Design review: a minibinder against an OHCU decarboxylase domain protein

The target was an oxo-4-hydroxy-4-carboxy-5-ureidoimidazoline (OHCU) decarboxylase domain-containing protein from leotiomyceta, and the starting design was a 63-residue minibinder. All structures and binding outcomes here were computed, and none was measured.

Target sequence: MTSLPPITTLSHLPDSDLARVLDLLFEPSPPLHALSLPVLRSTIFPTYDTLILAVNSQLEALASSDEPRHVAKLSEILCSHPRLGEKKVESEQSRAEQAQLQQGADEEKEKLAQLNREYEEKFPGLRYVVFVNGRPRPAIFENMQSRIARGDIKAERQEAIQAMCDIAADRAAKLQK

Starting design: DEDDFYDDEFERFLIPRLIRKIARLLRNRGGKGKNGRFFDEDEIEVLLRLLAQVLRRRLRRRR

The predicted pose of the binder on its target:
């Protein structure tokens, strides 16, 4: 499946196809499938944005809970996205940005790796997730540094949920064309 | 089974989250879209359906 099916057909798709829809929007994640497939099966969605809103609501509910089981499941879902600077980044959308950064590529790879380590040490169970949205790498570095300095794990969970849903909405817009 | 995220604790956080989202969308309905429909009508409907599913599930557990 390399494009999203029409939203009106979801109610007739087998669970394996619904899971692929989730994988396209949010990355492969078994705990996300367990969380959201029942909702995708039982709900009629007018648009993919409303599907994403339903998933967002579930993720925010997990983030509101202090129960270790919910915290662990949320962390597993949020860590399905690759680290910034790994070869799994949305390469085509970021190609122009990466061309600009090639002059300092080795130093920026090391800076990204160090910032990812600092972020994950500061916020156990999280990865830095951001909707790049065409922003240049220096702006991303500043964002990473400011969020590490803020040091608020509850805020970081909300940032990660928002970023995942923003990425999903951007993917939905692109995969329907 | 262990995949059931709809345990009592999860639902206790999901229900008020859904209610707050619906209330926020209803307060902001003054911005009508094309053909007199509100921008948020689809979102409100989906959130109401989710809320109904959660509440039905809780009522079945209590009998």
């Amino acid at each position: 499946m390399t494009s999203l099916p029409p939203i009106t057909t979801l109610s007739h798709l087998p669970d394996s196809d619904l899971a692929r829809v989730l994988d396209l929007l949010f990355e492969p994640s078994p705990p996300l499938h367990a969380l959201s497939l029942p909702v995708l099966r039982s709900t009629i969605f007018p648009t993919y944005d409303t599907l994403i809103l339903a998933v967002n609501s579930q993720l925010e509910a997990l983030a509101s809970s202090d129960e270790p089981r919910h915290v662990a499941k949320l962390s597993e879902i949020l860590c399905s996205h690759p680290r910034l600077g790994e070869k799994k980044v949305e390469s085509e959308q970021s190609r122009a940005e990466q061309a600009q950064l090639q002059q300092g590529a080795d130093e920026e790879k090391e800076k990204l790796a160090q910032l990812n380590r600092e972020y994950e040490e500061k916020f156990p169970g999280l990865r830095y997730v951001v909707f790049v949205n065409g922003r240049p790498r220096p702006a991303i570095f500043e964002n990473m540094q400011s969020r590490i300095a803020r040091g608020d794990i509850k805020a970081e969970r909300q940032e990660a949920i928002q970023a995942m849903c923003d990425i999903a909405a951007d993917r939905a817009a692109k995969l329907q064309k | 089974d262990e995949d059931d995220f709809y345990d009592d604790e999860f639902e206790r956080f999901l229900i008020p989250r859904l209610i707050r989202k619906i209330a926020r969308l209803l307060r902001n309905r003054g911005g009508k879209g094309k053909n007199g429909r509100f921008f948020d009508e689809d979102e409100i409907e989906v959130l109401l359906r989710l809320l109904a599913q959660v509440l039905r599930r809780r009522l079945r557990r209590r009998r």

The binder met the target with an N-terminal loop and two helices. In the loop, Phe5 and Tyr6 lay around target Leu35 and Pro38, while Asp7 paired with target Arg69. The first helix, from Glu9 to Lys21, followed the target's Asn56 to His70 stretch. The second, from Asp42 to Gln53, covered target residues between Val39 and Ala54. Each step made substitutions in the baseline, the best binder up to that point.

Step 1. F13N outperformed the starting design in silico and became the baseline. Phe13, in the first helix, had rested against target Ala61, Ser64 and Ser65, and asparagine kept the first two. Binder Glu9 gained a hydrogen bond to the backbone of target Asp66, though near its like charge, while binder Arg17 lost its salt bridge to target Glu60. A polar side chain may suit this serine-lined edge better than an aromatic ring.

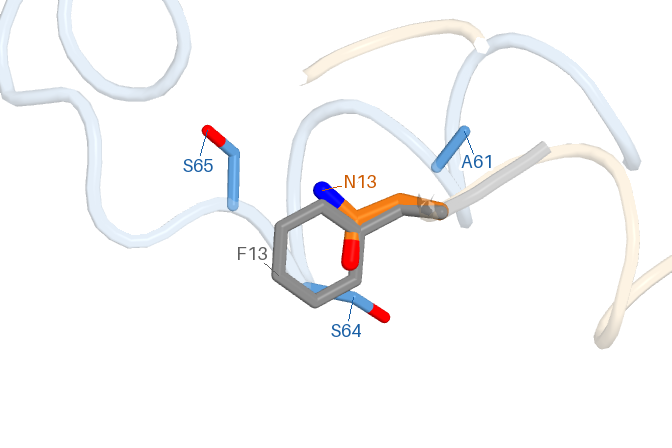
F13N beside target Ala61, Ser64 and Ser65, with the old side chain gray, the new one orange and target residues blue. Each close-up shows one of several predicted models, with close polar atoms joined by dashes; the description keeps to bonds found in a majority of the models.

Step 2. F10M/D42N was far less likely to bind, by the model, and was dropped. Phe10 had nestled among target Leu35, Gln58, Ala61 and Leu62. Methionine missed Leu35, and binder Tyr6 lost its hold on target Leu35 and Pro38. Asn42 touched target Pro46 as the aspartate had. The ring may have braced the neighboring loop, though this pair did not isolate its role.

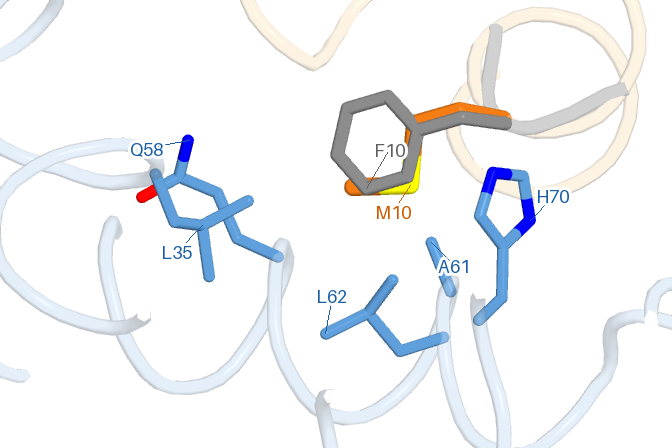
F10M among target Leu35, Gln58, Ala61, Leu62 and His70.

Step 3. R17V/R49Q made binding more likely, by the model, and both substitutions entered the baseline. Valine gave up Arg17's hydrogen bond to target Ser64, stayed against Glu60 and added Ser57. In the second helix, Arg49 had lacked a lasting partner, whereas glutamine met target Thr43 and Ile44 and hydrogen-bonded to the Ile44 backbone. Shorter, uncharged side chains may have fitted more closely, but their contributions could not be separated.

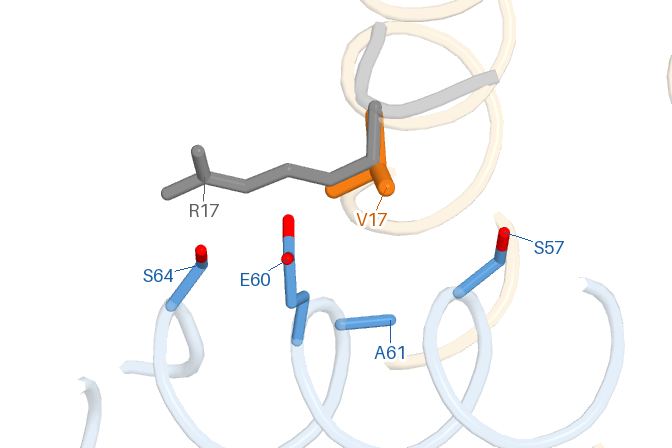
R17V with target Ser57, Glu60, Ala61 and Ser64.

Step 4. Y6W performed about like the baseline in silico and was not kept. Tryptophan preserved the loop's hydrogen bond to the target Leu35 backbone, traded Pro38 for Val39 and lost the hydrogen bond to Gln58. The site apparently had room for a larger ring.

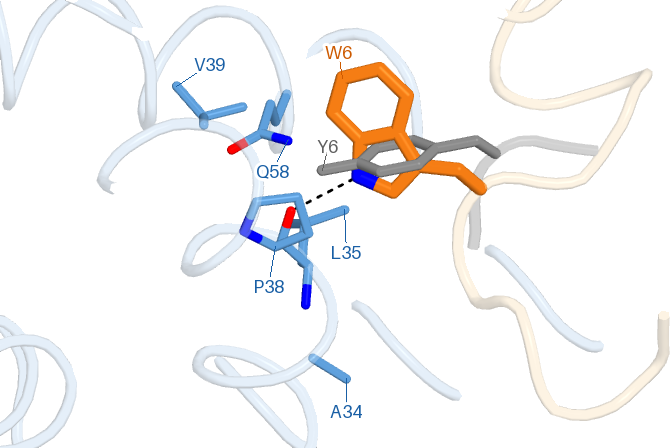
Y6W near target Leu35, Pro38, Val39 and Gln58.

Step 5. R61L left the modelled likelihood of binding essentially unchanged, and the baseline stood. Neither arginine nor leucine at this position, late in the second helix, engaged the target consistently.

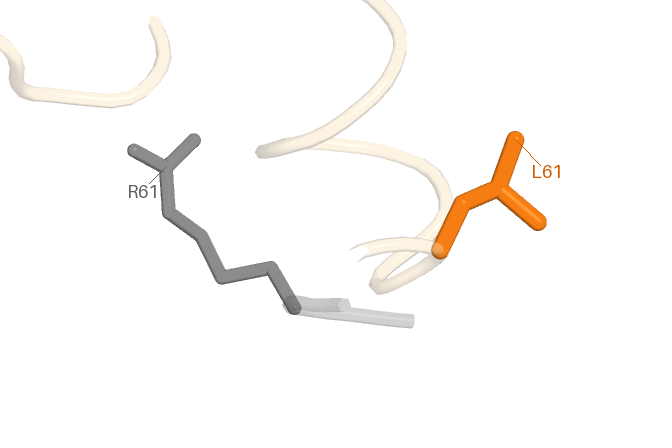
R61L, with the old binder overlaid on the new pose and no target residue close enough to draw.

Step 6. D42N/L50V roughly matched the baseline in silico and was set aside. Asn42 stayed against target Pro46. Leu50 had spanned target Val39 and Ala54, but the shorter valine reached only Val39, and binder Gln53 lost a hydrogen bond to target Ser42. This hydrophobic patch seemed to tolerate a looser fit.

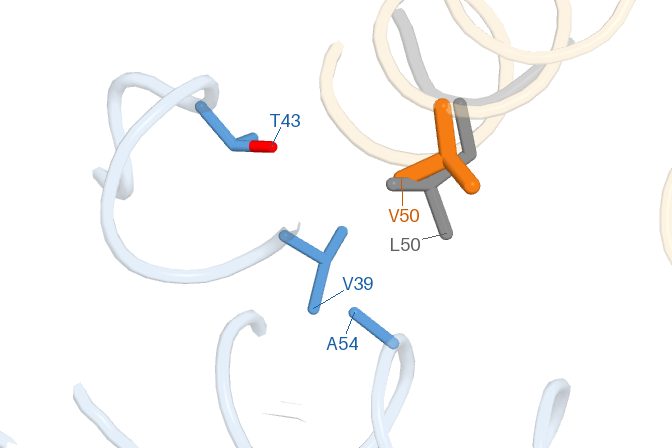
L50V with target Val39, Thr43 and Ala54.

Step 7. D42N alone was about as likely to bind as the baseline, by the model, and was not adopted. The amide met target Pro46 just as the acid had, so the charge seemed unimportant. This pointed to F10M as the probable cause of the loss in step 2, although the baseline had since changed.

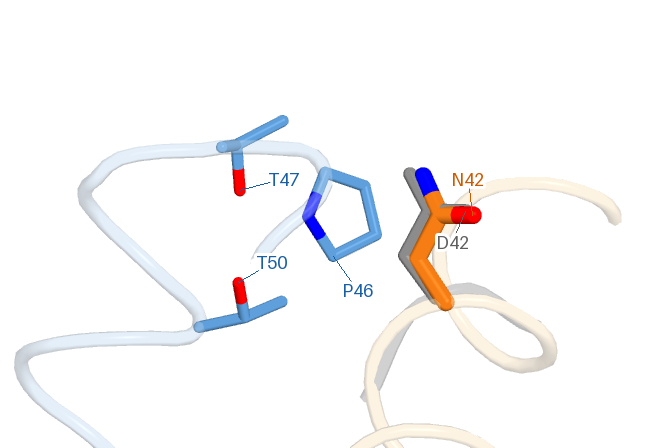
D42N near target Pro46, Thr47 and Thr50.

Step 8. With F5W/Y6H, in silico performance held level and the baseline remained. Trp5 retained target Ala34, Leu35 and Lys73 but not Pro31. His6 lay against target Leu35 and Pro38, keeping the backbone hydrogen bond but losing the one to Gln58. Other rings evidently could cover this largely nonpolar surface.

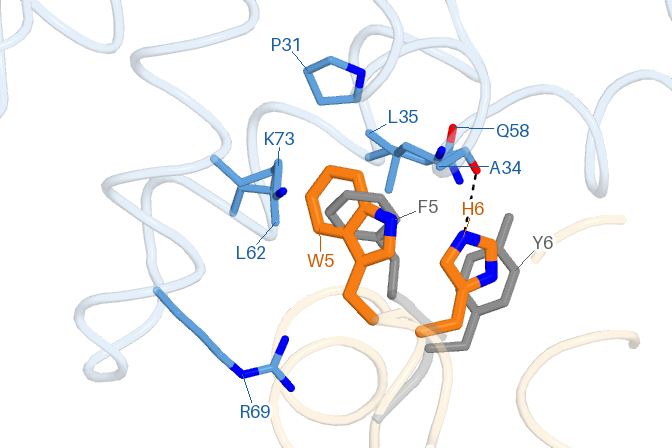
F5W/Y6H with target residues including Pro31, Ala34, Leu35, Gln58 and Lys73.

Step 9. D1S made no real difference in silico and was not retained. The binder's first residue had no persistent target contact as either aspartate or serine.

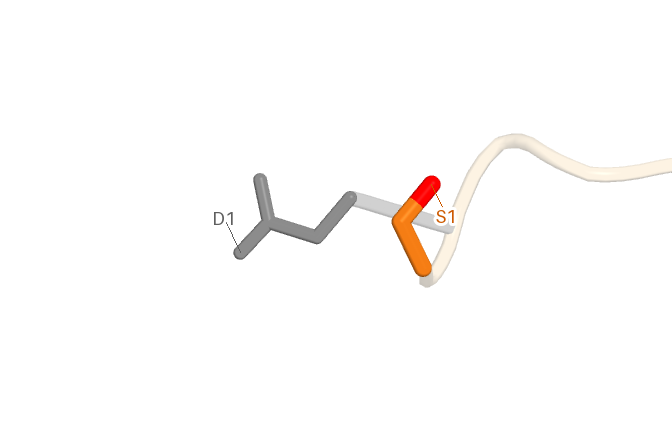
D1S, with no target residue near enough to be shown.

Step 10. D7T/K21R underperformed in silico and was rejected. Threonine lost Asp7's salt bridge to target Arg69 and hydrogen bond to His70. Lys21 had touched target Leu53 and Ser57, hydrogen-bonded to Asn56 and paired with Glu60, but arginine only grazed Leu53. The binder settled differently, with Phe5 leaving target Pro31, Ala34 and Leu35. Losing charge pairs at both ends of the first helix may have let it slide.

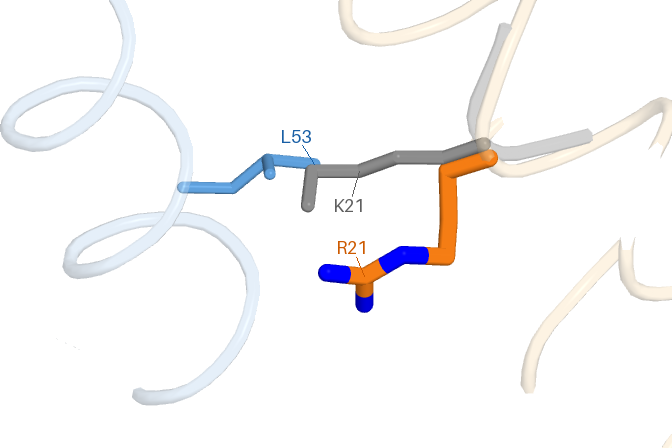
K21R near target Leu53, with the old binder superimposed on the new pose.

Step 11. E9D came out even with the baseline in silico and was left behind. The shorter acid still touched target Glu67 but lost His70 and the Asp66 backbone hydrogen bond. It also no longer sat close to Asp66's negative charge, which may have offset those losses.

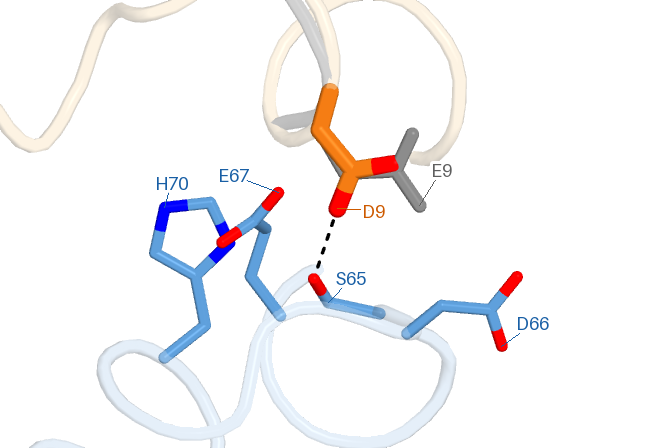
E9D beside target Ser65, Asp66, Glu67 and His70.

Step 12. By the model, K21R/D42N was neither more nor less likely to bind, so the baseline stayed. This time Arg21 hydrogen-bonded to target Asn56 and Ser57, though it lacked lysine's salt bridge to Glu60. Asn42 again met target Pro46. Arginine could therefore be accommodated, making D7T the likelier source of trouble in step 10, though it was never tested alone.

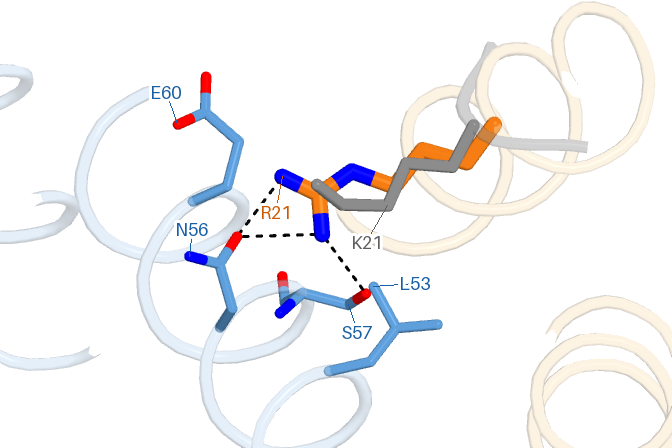
K21R with target Leu53, Asn56, Ser57 and Glu60.

Step 13. E2I/D42E performed much as the baseline did in silico and was not taken up. Ile2 reached target Pro38, where Glu2 had made no regular contact, and Glu42 remained against target Pro46. The extra nonpolar contact was perhaps too peripheral to matter.

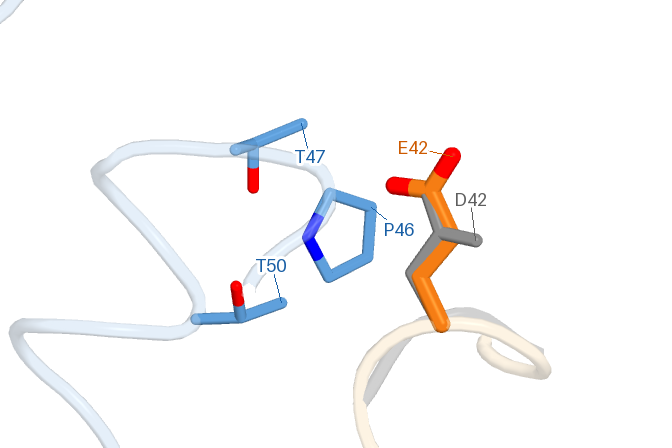
D42E near target Pro46, Thr47 and Thr50.

Step 14. E9N/E43L did not appreciably move the modelled likelihood of binding, and neither was kept. Asn9 hydrogen-bonded to target Ser65 and Glu67 instead of the Asp66 backbone, and shed the charge near Asp66. Leu43 added target Thr50 to the glutamate's contact with Leu53. Both looked chemically favorable, and the contacts did not explain the lack of gain.

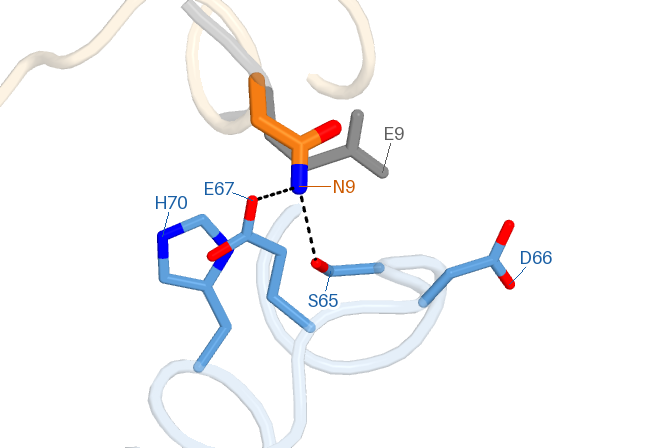
E9N beside target Ser65, Asp66, Glu67 and His70.

Step 15. N13R/D42S was on a par with the baseline in silico and did not replace it. Arg13 kept target Ala61 and Ser64, added Ser65 and hydrogen-bonded to the Ser64 backbone, while Ser42 still met target Pro46. Since a long polar residue served about as well as a short one, polarity rather than size may explain step 1.

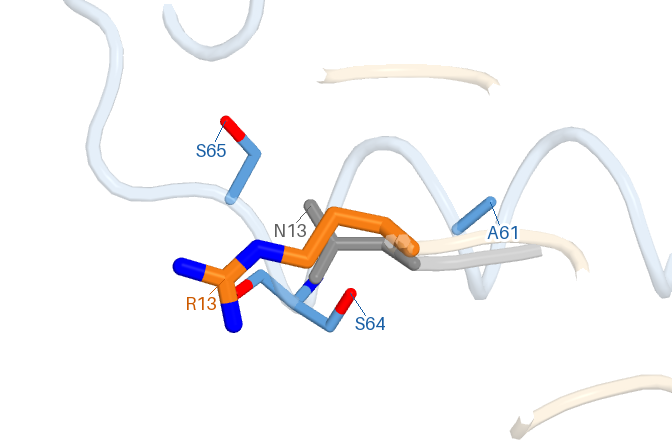
N13R against target Ala61, Ser64 and Ser65.

Step 16. F10V/K21S underperformed by a wide margin in silico and was discarded. Val10 touched target Leu62 and His70, abandoning Leu35, Gln58 and Ala61. Ser21 kept none of lysine's contacts, and binder Tyr6 lost its hydrogen bonds to target Leu35 and Gln58. The disturbed loop echoed step 2, suggesting that the Phe10 ring supported it, but the shortened residue 21 may also have contributed.

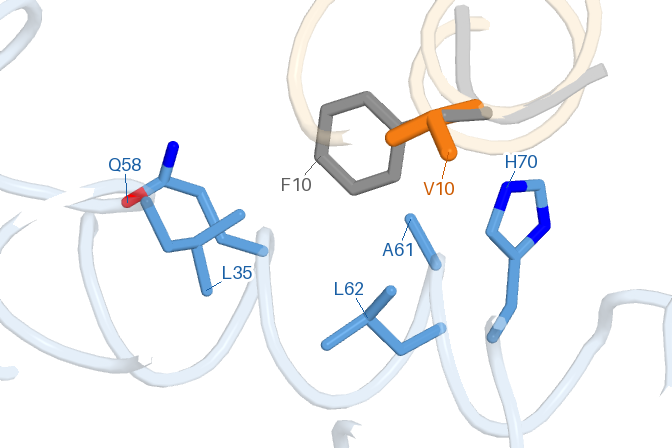
F10V among target Leu35, Gln58, Ala61, Leu62 and His70.

Step 17. Y6F/Q53A was about equally likely to bind, by the model, and was not carried forward. Phe6 stayed on target Pro38 without either of tyrosine's hydrogen bonds, and Ala53 gave up those glutamine had made to target Ser42 and Thr43. These bonds seemed dispensable, so the loss of Tyr6's hydrogen bonds was unlikely to explain steps 2 and 16 by itself.

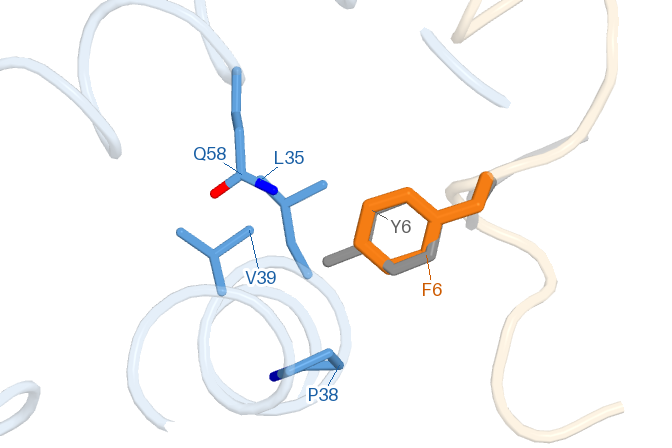
Y6F near target Leu35, Pro38, Val39 and Gln58.

The best design overall was the step 3 baseline, carrying F13N/R17V/R49Q. By the model, it was far more likely to bind than the starting design, and its interface was predicted with confidence.

Final design: DEDDFYDDEFERNLIPVLIRKIARLLRNRGGKGKNGRFFDEDEIEVLLQLLAQVLRRRLRRRR

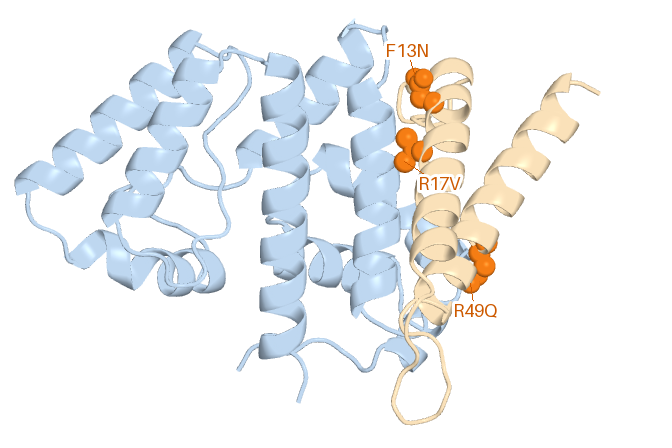
The final complex, with the target pale blue, the binder pale orange and the side chains changed from the start as orange spheres.

The predictions favored an interface centered on binder Phe10, set among target Leu35, Gln58, Ala61 and Leu62, with aromatic rings at binder positions 5 and 6 and an acid at 7 facing target Arg69 and His70. They favored a polar residue at 13 beside target Ser64, and the combination of Val17 near target Ser57 with Gln49 at the target Ile44 backbone. A long, basic residue at 21 suited the area around target Asn56 and Glu60. Binder Leu14, Val46 and Leu47 supplied nonpolar contacts but were never varied.

Binder positions 1, 2, 9, 42, 43, 50, 53 and 61 tolerated the substitutions tried, without predicted gain. The changes to avoid were replacing Phe10 with a nonaromatic residue and, less certainly, removing the charge of Asp7, shortening Lys21 or returning to phenylalanine at 13.